Mutating a minibinder against a VapC family toxin

The target is a type II toxin-antitoxin system VapC family toxin from Opitutae, possibly a single domain of it.

Target sequence: MIAFDTNHLLRHVLDDDTKQCAHVHSLIESAESADEQIHLLDLVLMETCWVLQSGMDFDREGWCHVLDNLLQDPVFSFDDSGRLWKALDRYRKGKADFDDYLILGHSESIGAKLETFDKKLKKEL

Starting binder: GREIYEEVKKVFEKVKDLPPEEAVERLKAQYREYAEKQGKWSEEQIDILARFVLKAQRRLEAQ

Predicted complex (target, then binder):
């Protein structure tokens, strides 16, 4: 099993550099042929979201489309896909940043009550 | 916000057997229609989303 860093995931999503994209595509096909998965860490997903939104002006809907399709793809493994699906659903319905919903889900997974100064997130708690 | 996901998936079902570039153009048209109503996405973002969604959905279909 391999893990993608943020740049490999961006090549997969953006398809914007022919040589690197071809390499990333070959890694995905090799994993699929070997019946193996490629791991996408929460940190990589958070950074990818930030790059798409801050660097390329993707809005919330754009990130939702990207993440929804990553989560559906059986070639990818995740730290906790159930937590990610829940974070995505909260993000669609709420107004806080995506990383806030990841933080919330992590806090819940350890039985911790999340403290926050973010008014948008507090209204959803 | 979830409406565009469902509309794009419906379009994918109609175009999944077309040549990739033709299928991409059909998905782009759907995203463009949404973007014009909402004023949200550039042509670059529409191209990225359409190509990524087509690729992702074709991988799911092949399962």
């Amino acid at each position: 099993m391999i893990a993608f860093d943020t740049n490999h995931l961006l090549r997969h999503v953006l398809d914007d550099d022919t040589k690197q994209c071809a390499h990333v595509h070959s890694l995905i096909e090799s994993a699929e042929s070997a019946d193996e998965q490629i791991h996408l860490l929460d940190l990589v997903l958070m950074e990818t979201c930030w790059v798409l939104q801050s660097g390329m002006d993707f809005d919330r809907e754009g990130w939702c489309h990207v993440l929804d399709n990553l989560l559906q793809d059986p070639v990818f493994s995740f730290d906790d896909s159930g937590r990610l699906w829940k974070a995505l659903d909260r993000y669609r319905k709420g107004k806080a940043d995506f990383d806030d919903y990841l933080i919330l889900g992590h806090s819940e997974s350890i039985g911790a009550k999340l403290e926050t100064f973010d008014k948008k997130l507090k209204k959803e708690l | 916000g979830r409406e565009i996901y469902e509309e794009v998936k419906k379009v994918f079902e109609k175009v999944k057997d077309l040549p990739p570039e033709e299928a991409v153009e059909r998905l782009k048209a759907q995203y463009r229609e949404y973007a014009e109503k909402q004023g949200k996405w550039s042509e670059e973002q529409i191209d990225i989303l359409a190509r990524f969604v087509l690729k992702a959905q074709r991988r799911l279909e092949a399962q």

Every structure and binding outcome here is computed rather than measured.

The first mutant, p.Leu49Trp + p.Ala56Ile, is predicted to bind far more loosely than the starting design. Both positions lie in the binder's third helix, where Leu49 rests against the target's Phe58 and Ala56 against its Asn69. The mutant has no reliable placement on the target. Both replacements are larger, so crowding is plausible, but either could be responsible.

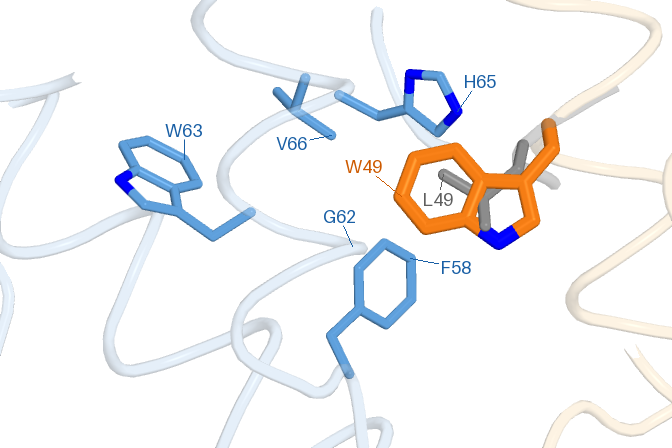
p.Leu49Trp near the target's Phe58, Gly62 and His65, with the old side chain in gray, the new one in orange and target residues in blue. In every panel, a dashed line is a polar contact in that particular model; only those that persist from model to model count as bonds in the text.

In this model, p.Arg2Glu + p.Ile4Ala leaves the binder no better or worse. In the first helix, Arg2 sits near the target's like-charged Arg92, and Ile4 lies against the target's His65. Both replacements only graze the target. Relief of repulsion may offset lost packing, or neither may matter much. The starting design stays.

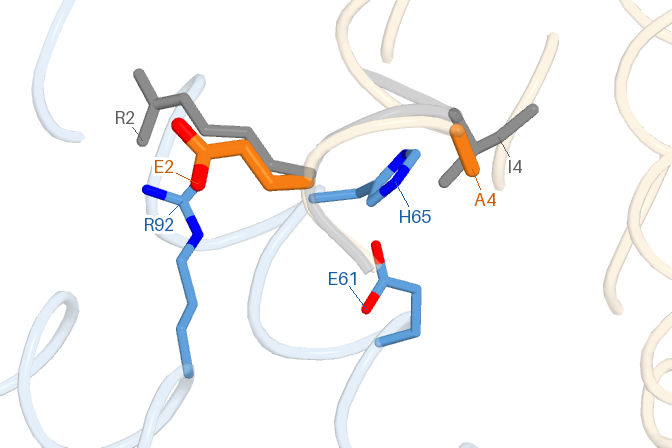
p.Arg2Glu + p.Ile4Ala beside the target's Glu61, His65 and Arg92.

With p.Phe52Ser + p.Arg59Asp, contact with the target should weaken sharply. In the third helix, Phe52 covers a largely nonpolar target patch of His12, Val13, Val66, Asn69 and Leu70, while Arg59 forms salt bridges with the target's Glu32 and Asp73. No dependable pose emerges. Serine would leave the patch uncovered and aspartate would face other acids, and either could explain the result.

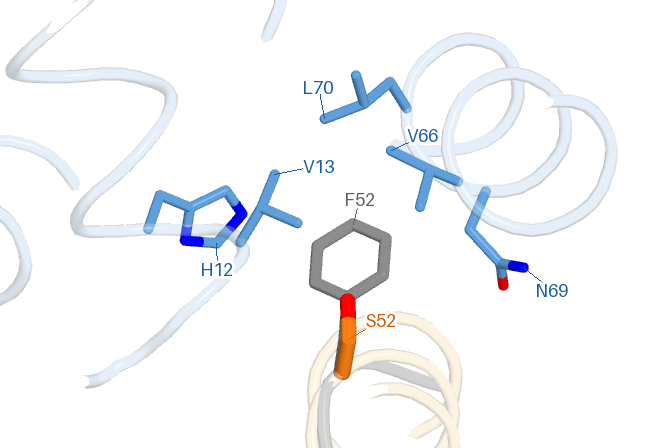
p.Phe52Ser laid onto the earlier design's pose, among the target's His12, Val13, Val66, Asn69 and Leu70.

Applied alone, p.Ala56Ser yields a predicted binder equivalent to the starting design. Serine sits against the target's Asn69 as alanine does, while the binder's Arg59 loses its packing on the target's Asp73. A small hydroxyl seems tolerated without clear benefit, and the mutation is not kept.

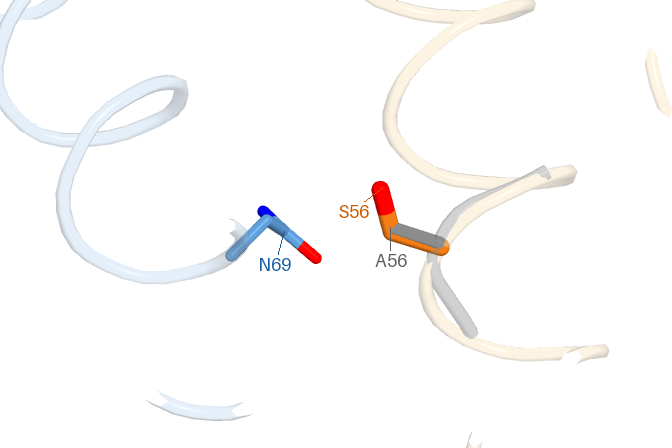
p.Ala56Ser next to the target's Asn69.

The modelled binder appears no better or worse with p.Lys9Arg + p.Trp41Tyr. Position 9, in the first helix, only brushes the target's Gln72 with either side chain. Trp41, in the loop before the third helix, hydrogen bonds to the target's Asp59 and lies against Asp59 and Glu61, whereas tyrosine makes no lasting contact. New contacts may compensate, as the binder's Glu44 reaches the target's Met56 and its Gln45 trades backbone hydrogen bonds for one to Asp59. Neither mutation is retained.

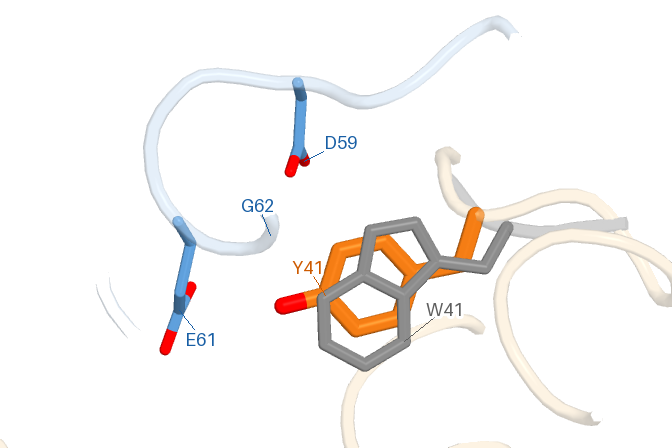
p.Trp41Tyr beside the target's Asp59, Glu61 and Gly62.

When p.Tyr5Phe + p.Arg59Lys is applied, binding is expected to weaken. Phenylalanine preserves the first helix's packing on the target's Cys64, His65 and Arg92, but lacks the hydroxyl that bonds to the backbone of Cys64 and His65. Lysine keeps both salt bridges of Arg59 but no longer lies against the target's Glu32 and Val75. The binder's Lys55 also loses some contact with the target's His12. The cost cannot be assigned to one mutation, and the starting design remains the best so far.

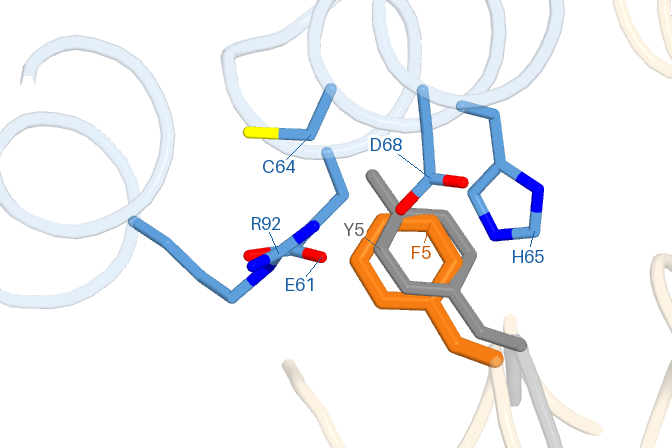
p.Tyr5Phe near the target's Cys64, His65 and Arg92.

The third-helix mutant p.Glu44Val + p.Gln57Ser + p.Arg59Leu yields a far looser predicted binder. Beforehand, Glu44 scarcely reaches the target's Met56, Gln57 hydrogen bonds to its Asn69, and Arg59 pairs with its Glu32 and Asp73. The mutant cannot be placed with confidence. Leucine has no charge to offer those acids, a plausible cause, although the shortened side chain at 57 or the valine may contribute.

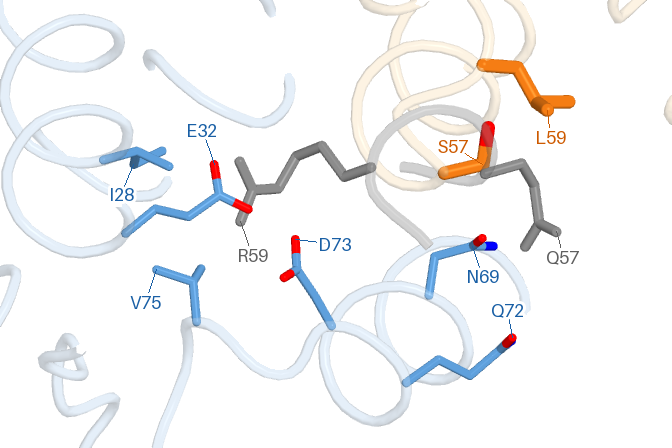
p.Arg59Leu and p.Gln57Ser laid onto the earlier design's pose, near the target's Glu32, Asn69, Asp73 and Val75.

In this model, p.Phe52Glu + p.Val53Leu leaves the binder much worse at binding, with no trustworthy pose. Glutamate would put a charge where Phe52 meets the target's Val13, Val66 and Leu70, and burying it there is probably costly. The neighbouring Val53 only skims the target's His65 and Asn69, but an effect of the larger leucine cannot be excluded.

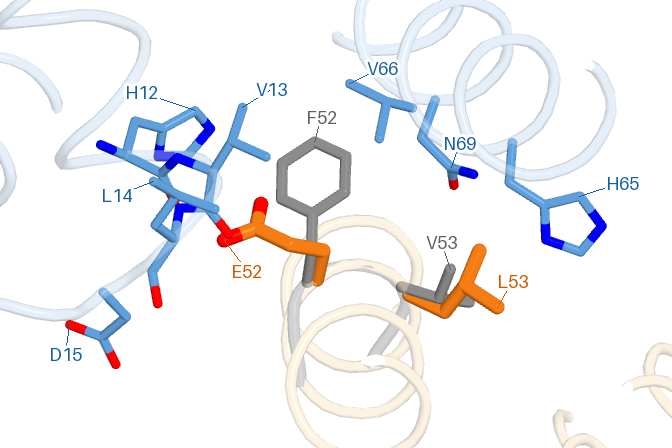
p.Phe52Glu + p.Val53Leu laid onto the earlier design's pose, by the target's His12, Val13, His65, Val66 and Asn69.

With p.Arg2Ser + p.Phe52Leu, predicted binding strengthens greatly. Serine removes the positive charge near the target's Arg92 and hydrogen bonds to its His65. Leucine covers less of the target than phenylalanine but stays on Val13, Val66 and Asn69. Elsewhere, the binder's Tyr34 and Lys40 gain a hydrogen bond and a salt bridge, respectively, to the target's Glu61, while its Lys55 and Gln57 each lose a hydrogen bond. A smaller nonpolar side chain may let the binder settle differently, though the two mutations share the credit. This becomes the best design so far.

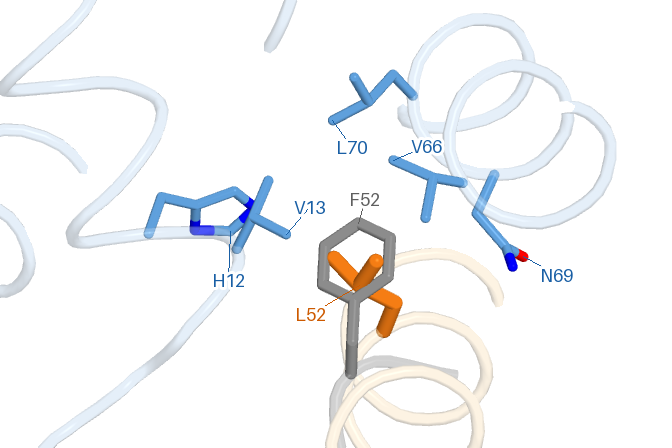
p.Phe52Leu among the target's His12, Val13, Val66, Asn69 and Leu70.

Applied to this new design, p.Lys55Arg yields an equivalent predicted binder. Lys55, in the third helix, packs against the target's His12, hydrogen bonds to its backbone and forms a salt bridge with the target's Asp15. Arginine does all of this and adds packing on Asp15. Either long, positive side chain seems to serve, and lysine stays.

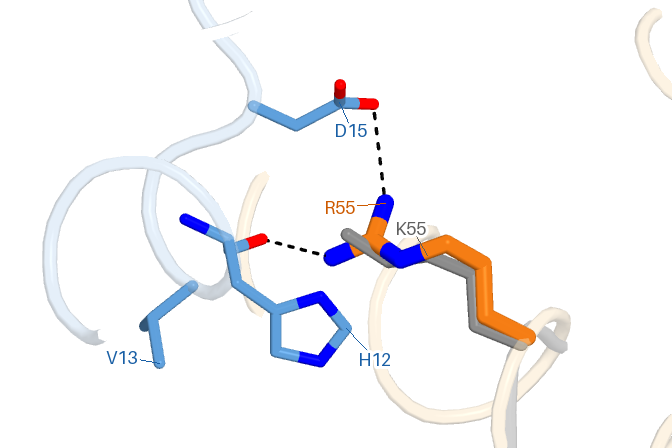
p.Lys55Arg beside the target's His12, Val13 and Asp15.

The model finds the binder far worse at binding after p.Tyr34Phe + p.Val53Ile, and gives it no reliable pose. Tyr34, in the second helix, hydrogen bonds to the target's Glu61, which phenylalanine cannot do. Isoleucine adds nonpolar bulk where Val53 just reaches the target's Asn69. The missing hydroxyl, crowding or both may be at fault.

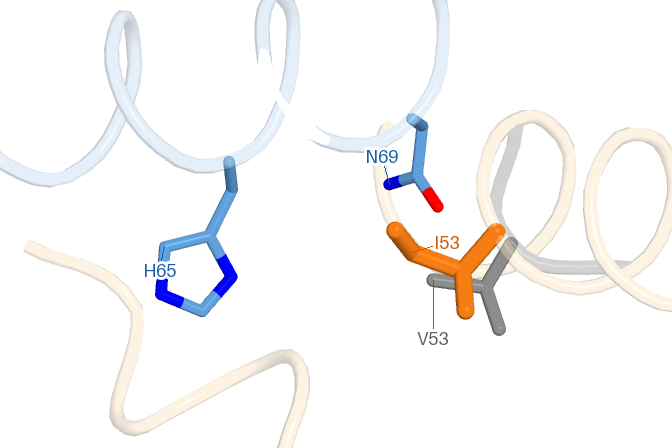
p.Val53Ile laid onto the earlier design's pose, near the target's His65 and Asn69.

When p.Val53Asn is applied, predicted binding persists essentially unchanged. Asparagine turns a glancing contact with the target's Asn69 into a hydrogen bond, and the binder's Leu52 gains packing on the target's His12. However, the binder's Tyr5 loses its own hydrogen bond and packing with Asn69, so the result looks like an exchange of partners. The mutation is not carried forward.

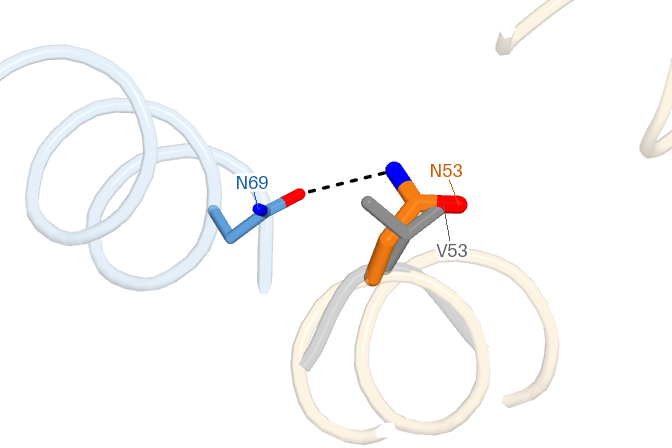
p.Val53Asn next to the target's Asn69.

The combination p.Trp41Phe + p.Glu44Arg + p.Ala56Ser yields a tighter predicted binder. Phenylalanine stays against the target's Glu61 and Gly62, giving up the tryptophan's contacts with Asp59 and His65. Arginine trades Glu44's packing on the target's Met56 for light contact with Leu14, Asp16 and Met56, and its charge may suit this acidic region. Ser56 hydrogen bonds to the target's Asn69, as does the backbone of the binder's Leu52, and the binder's Lys9 now bonds to the target's Gln72. Serine alone was neutral in the starting design, so the source of the gain is unresolved. All three mutations enter the best design so far.

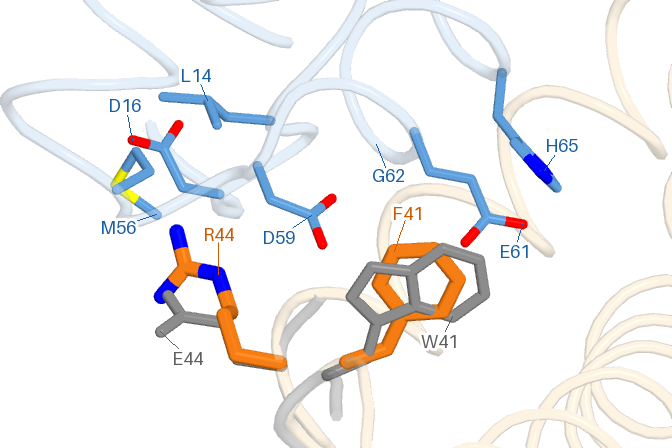
p.Trp41Phe + p.Glu44Arg near the target's Leu14, Asp16, Met56, Glu61 and Gly62.

In this model, p.Phe41Leu + p.Leu49Ala leaves the binder much worse at binding. Leucine at 41 hardly reaches the target, where phenylalanine lay on Glu61 and Gly62, and alanine at 49 loses hold of the target's Phe58. The binder's Lys40 also loses its salt bridges to the target's Asp59 and Glu61, and its Tyr31 loses a hydrogen bond to His65. Shrinking both side chains probably undermines this end of the interface, despite new polar contacts from the binder's Gln45 and Arg59.

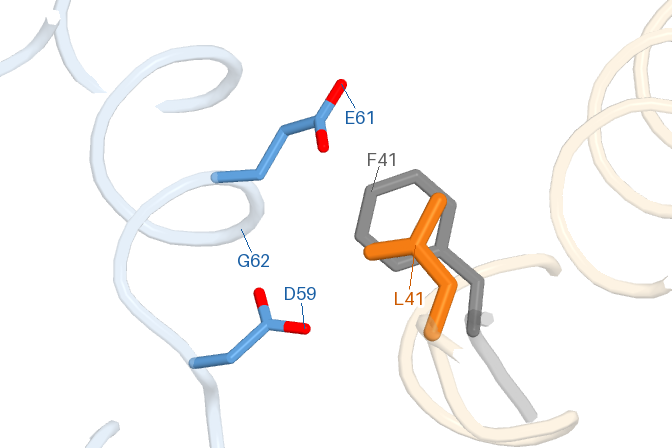
p.Phe41Leu beside the target's Asp59, Glu61 and Gly62.

With p.Pro20Phe + p.Leu49Phe, binding is expected to strengthen. Position 20, in the second helix, makes no steady contact with the target either way. Phe49 retains the leucine's contact with the target's Phe58 and extends across Gly62 and His65, where glycine's lack of a side chain may leave room for a ring. The binder's Arg51 also gains a salt bridge to the target's Asp15. The contacts point to Phe49, but an indirect effect of Phe20 is possible. Both join the best design so far.

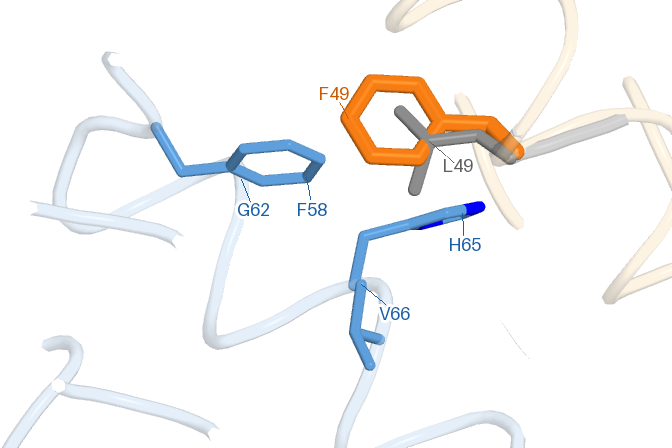
p.Leu49Phe among the target's Phe58, Gly62, His65 and Val66.

The mutant p.Tyr5Gln + p.Phe49Leu yields a predicted binder equivalent to the best design so far. Glutamine stays against the target's His65 but loses the tyrosine's hydrogen bonds to Asn69 and Gln72. Leucine holds the target's Phe58 and His65 but leaves Gly62. The contacts do not explain why these losses cost so little, and the result cautions against crediting Phe49 alone for the previous gain. Tyr5 and Phe49 are retained.

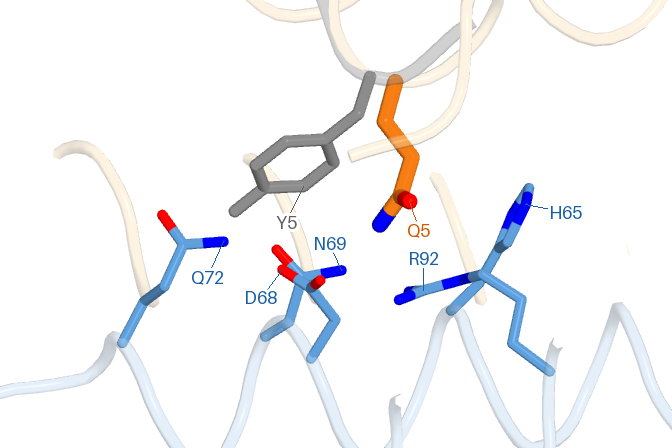
p.Tyr5Gln near the target's His65, Asn69, Gln72 and Arg92.

Tried again on the current design, p.Val53Asn appears to leave the modelled binder better at binding. Asparagine once more replaces a faint contact with a hydrogen bond to the target's Asn69, and the binder's Tyr5 once more lets go of that residue. This time Tyr5 packs against and hydrogen bonds to the target's Arg92, and the binder's Ser56 bonds to the backbone of Asn69, although the binder's Tyr5 and Lys9 lose contacts with Gln72. These new partners may explain why a previously neutral mutation now helps, and it is kept.

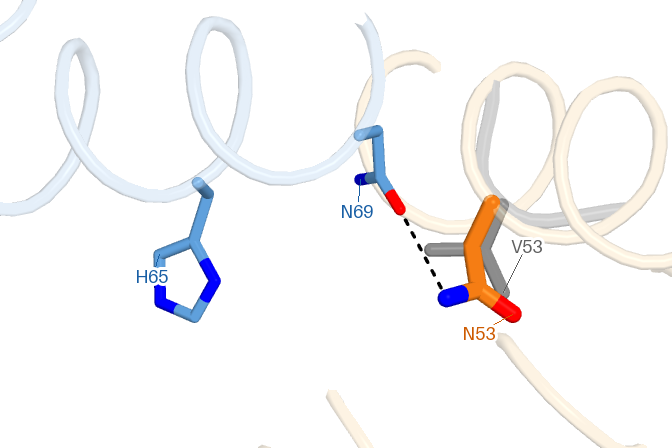
p.Val53Asn beside the target's His65 and Asn69.

The best design overall carries p.Arg2Ser + p.Pro20Phe + p.Trp41Phe + p.Glu44Arg + p.Leu49Phe + p.Phe52Leu + p.Val53Asn + p.Ala56Ser. It has a confidently modelled interface and is predicted to bind far better than the starting design.

Final binder: GSEIYEEVKKVFEKVKDLPFEEAVERLKAQYREYAEKQGKFSERQIDIFARLNLKSQRRLEAQ

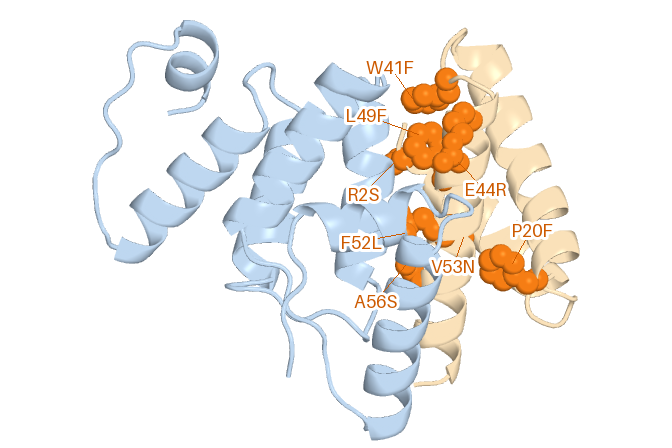
The whole final complex, with the target in pale blue, the binder in pale orange and side chains that differ from the start as orange spheres.

Against this target, the predictions favor a binder whose third helix carries a nonpolar core: Ile48 on the target's Val13, Leu14 and Phe58, phenylalanine or leucine at 49 on Phe58 and His65, and leucine at 52 by Val66. Beside that core, they favor the compact polar Asn53 and Ser56, which together hydrogen bond to the target's Asn69. Around the edge, positive side chains meet target acids, with Lys40 at Asp59 and Glu61, lysine or arginine at 55 by Asp15, and Arg59 at Glu32 and Asp73. The favored designs also keep an aromatic ring at 41 and the hydroxyl of Tyr34 near the target's Glu61.

The predictions disfavor serine or glutamate at binder position 52, replacing Arg59, removing the Tyr34 hydroxyl, shrinking 41 and 49 together, tryptophan at 49 paired with isoleucine at 56, and larger nonpolar side chains at 53. Each of these was seen only in a mutant with several mutations, so the individual costs remain uncertain.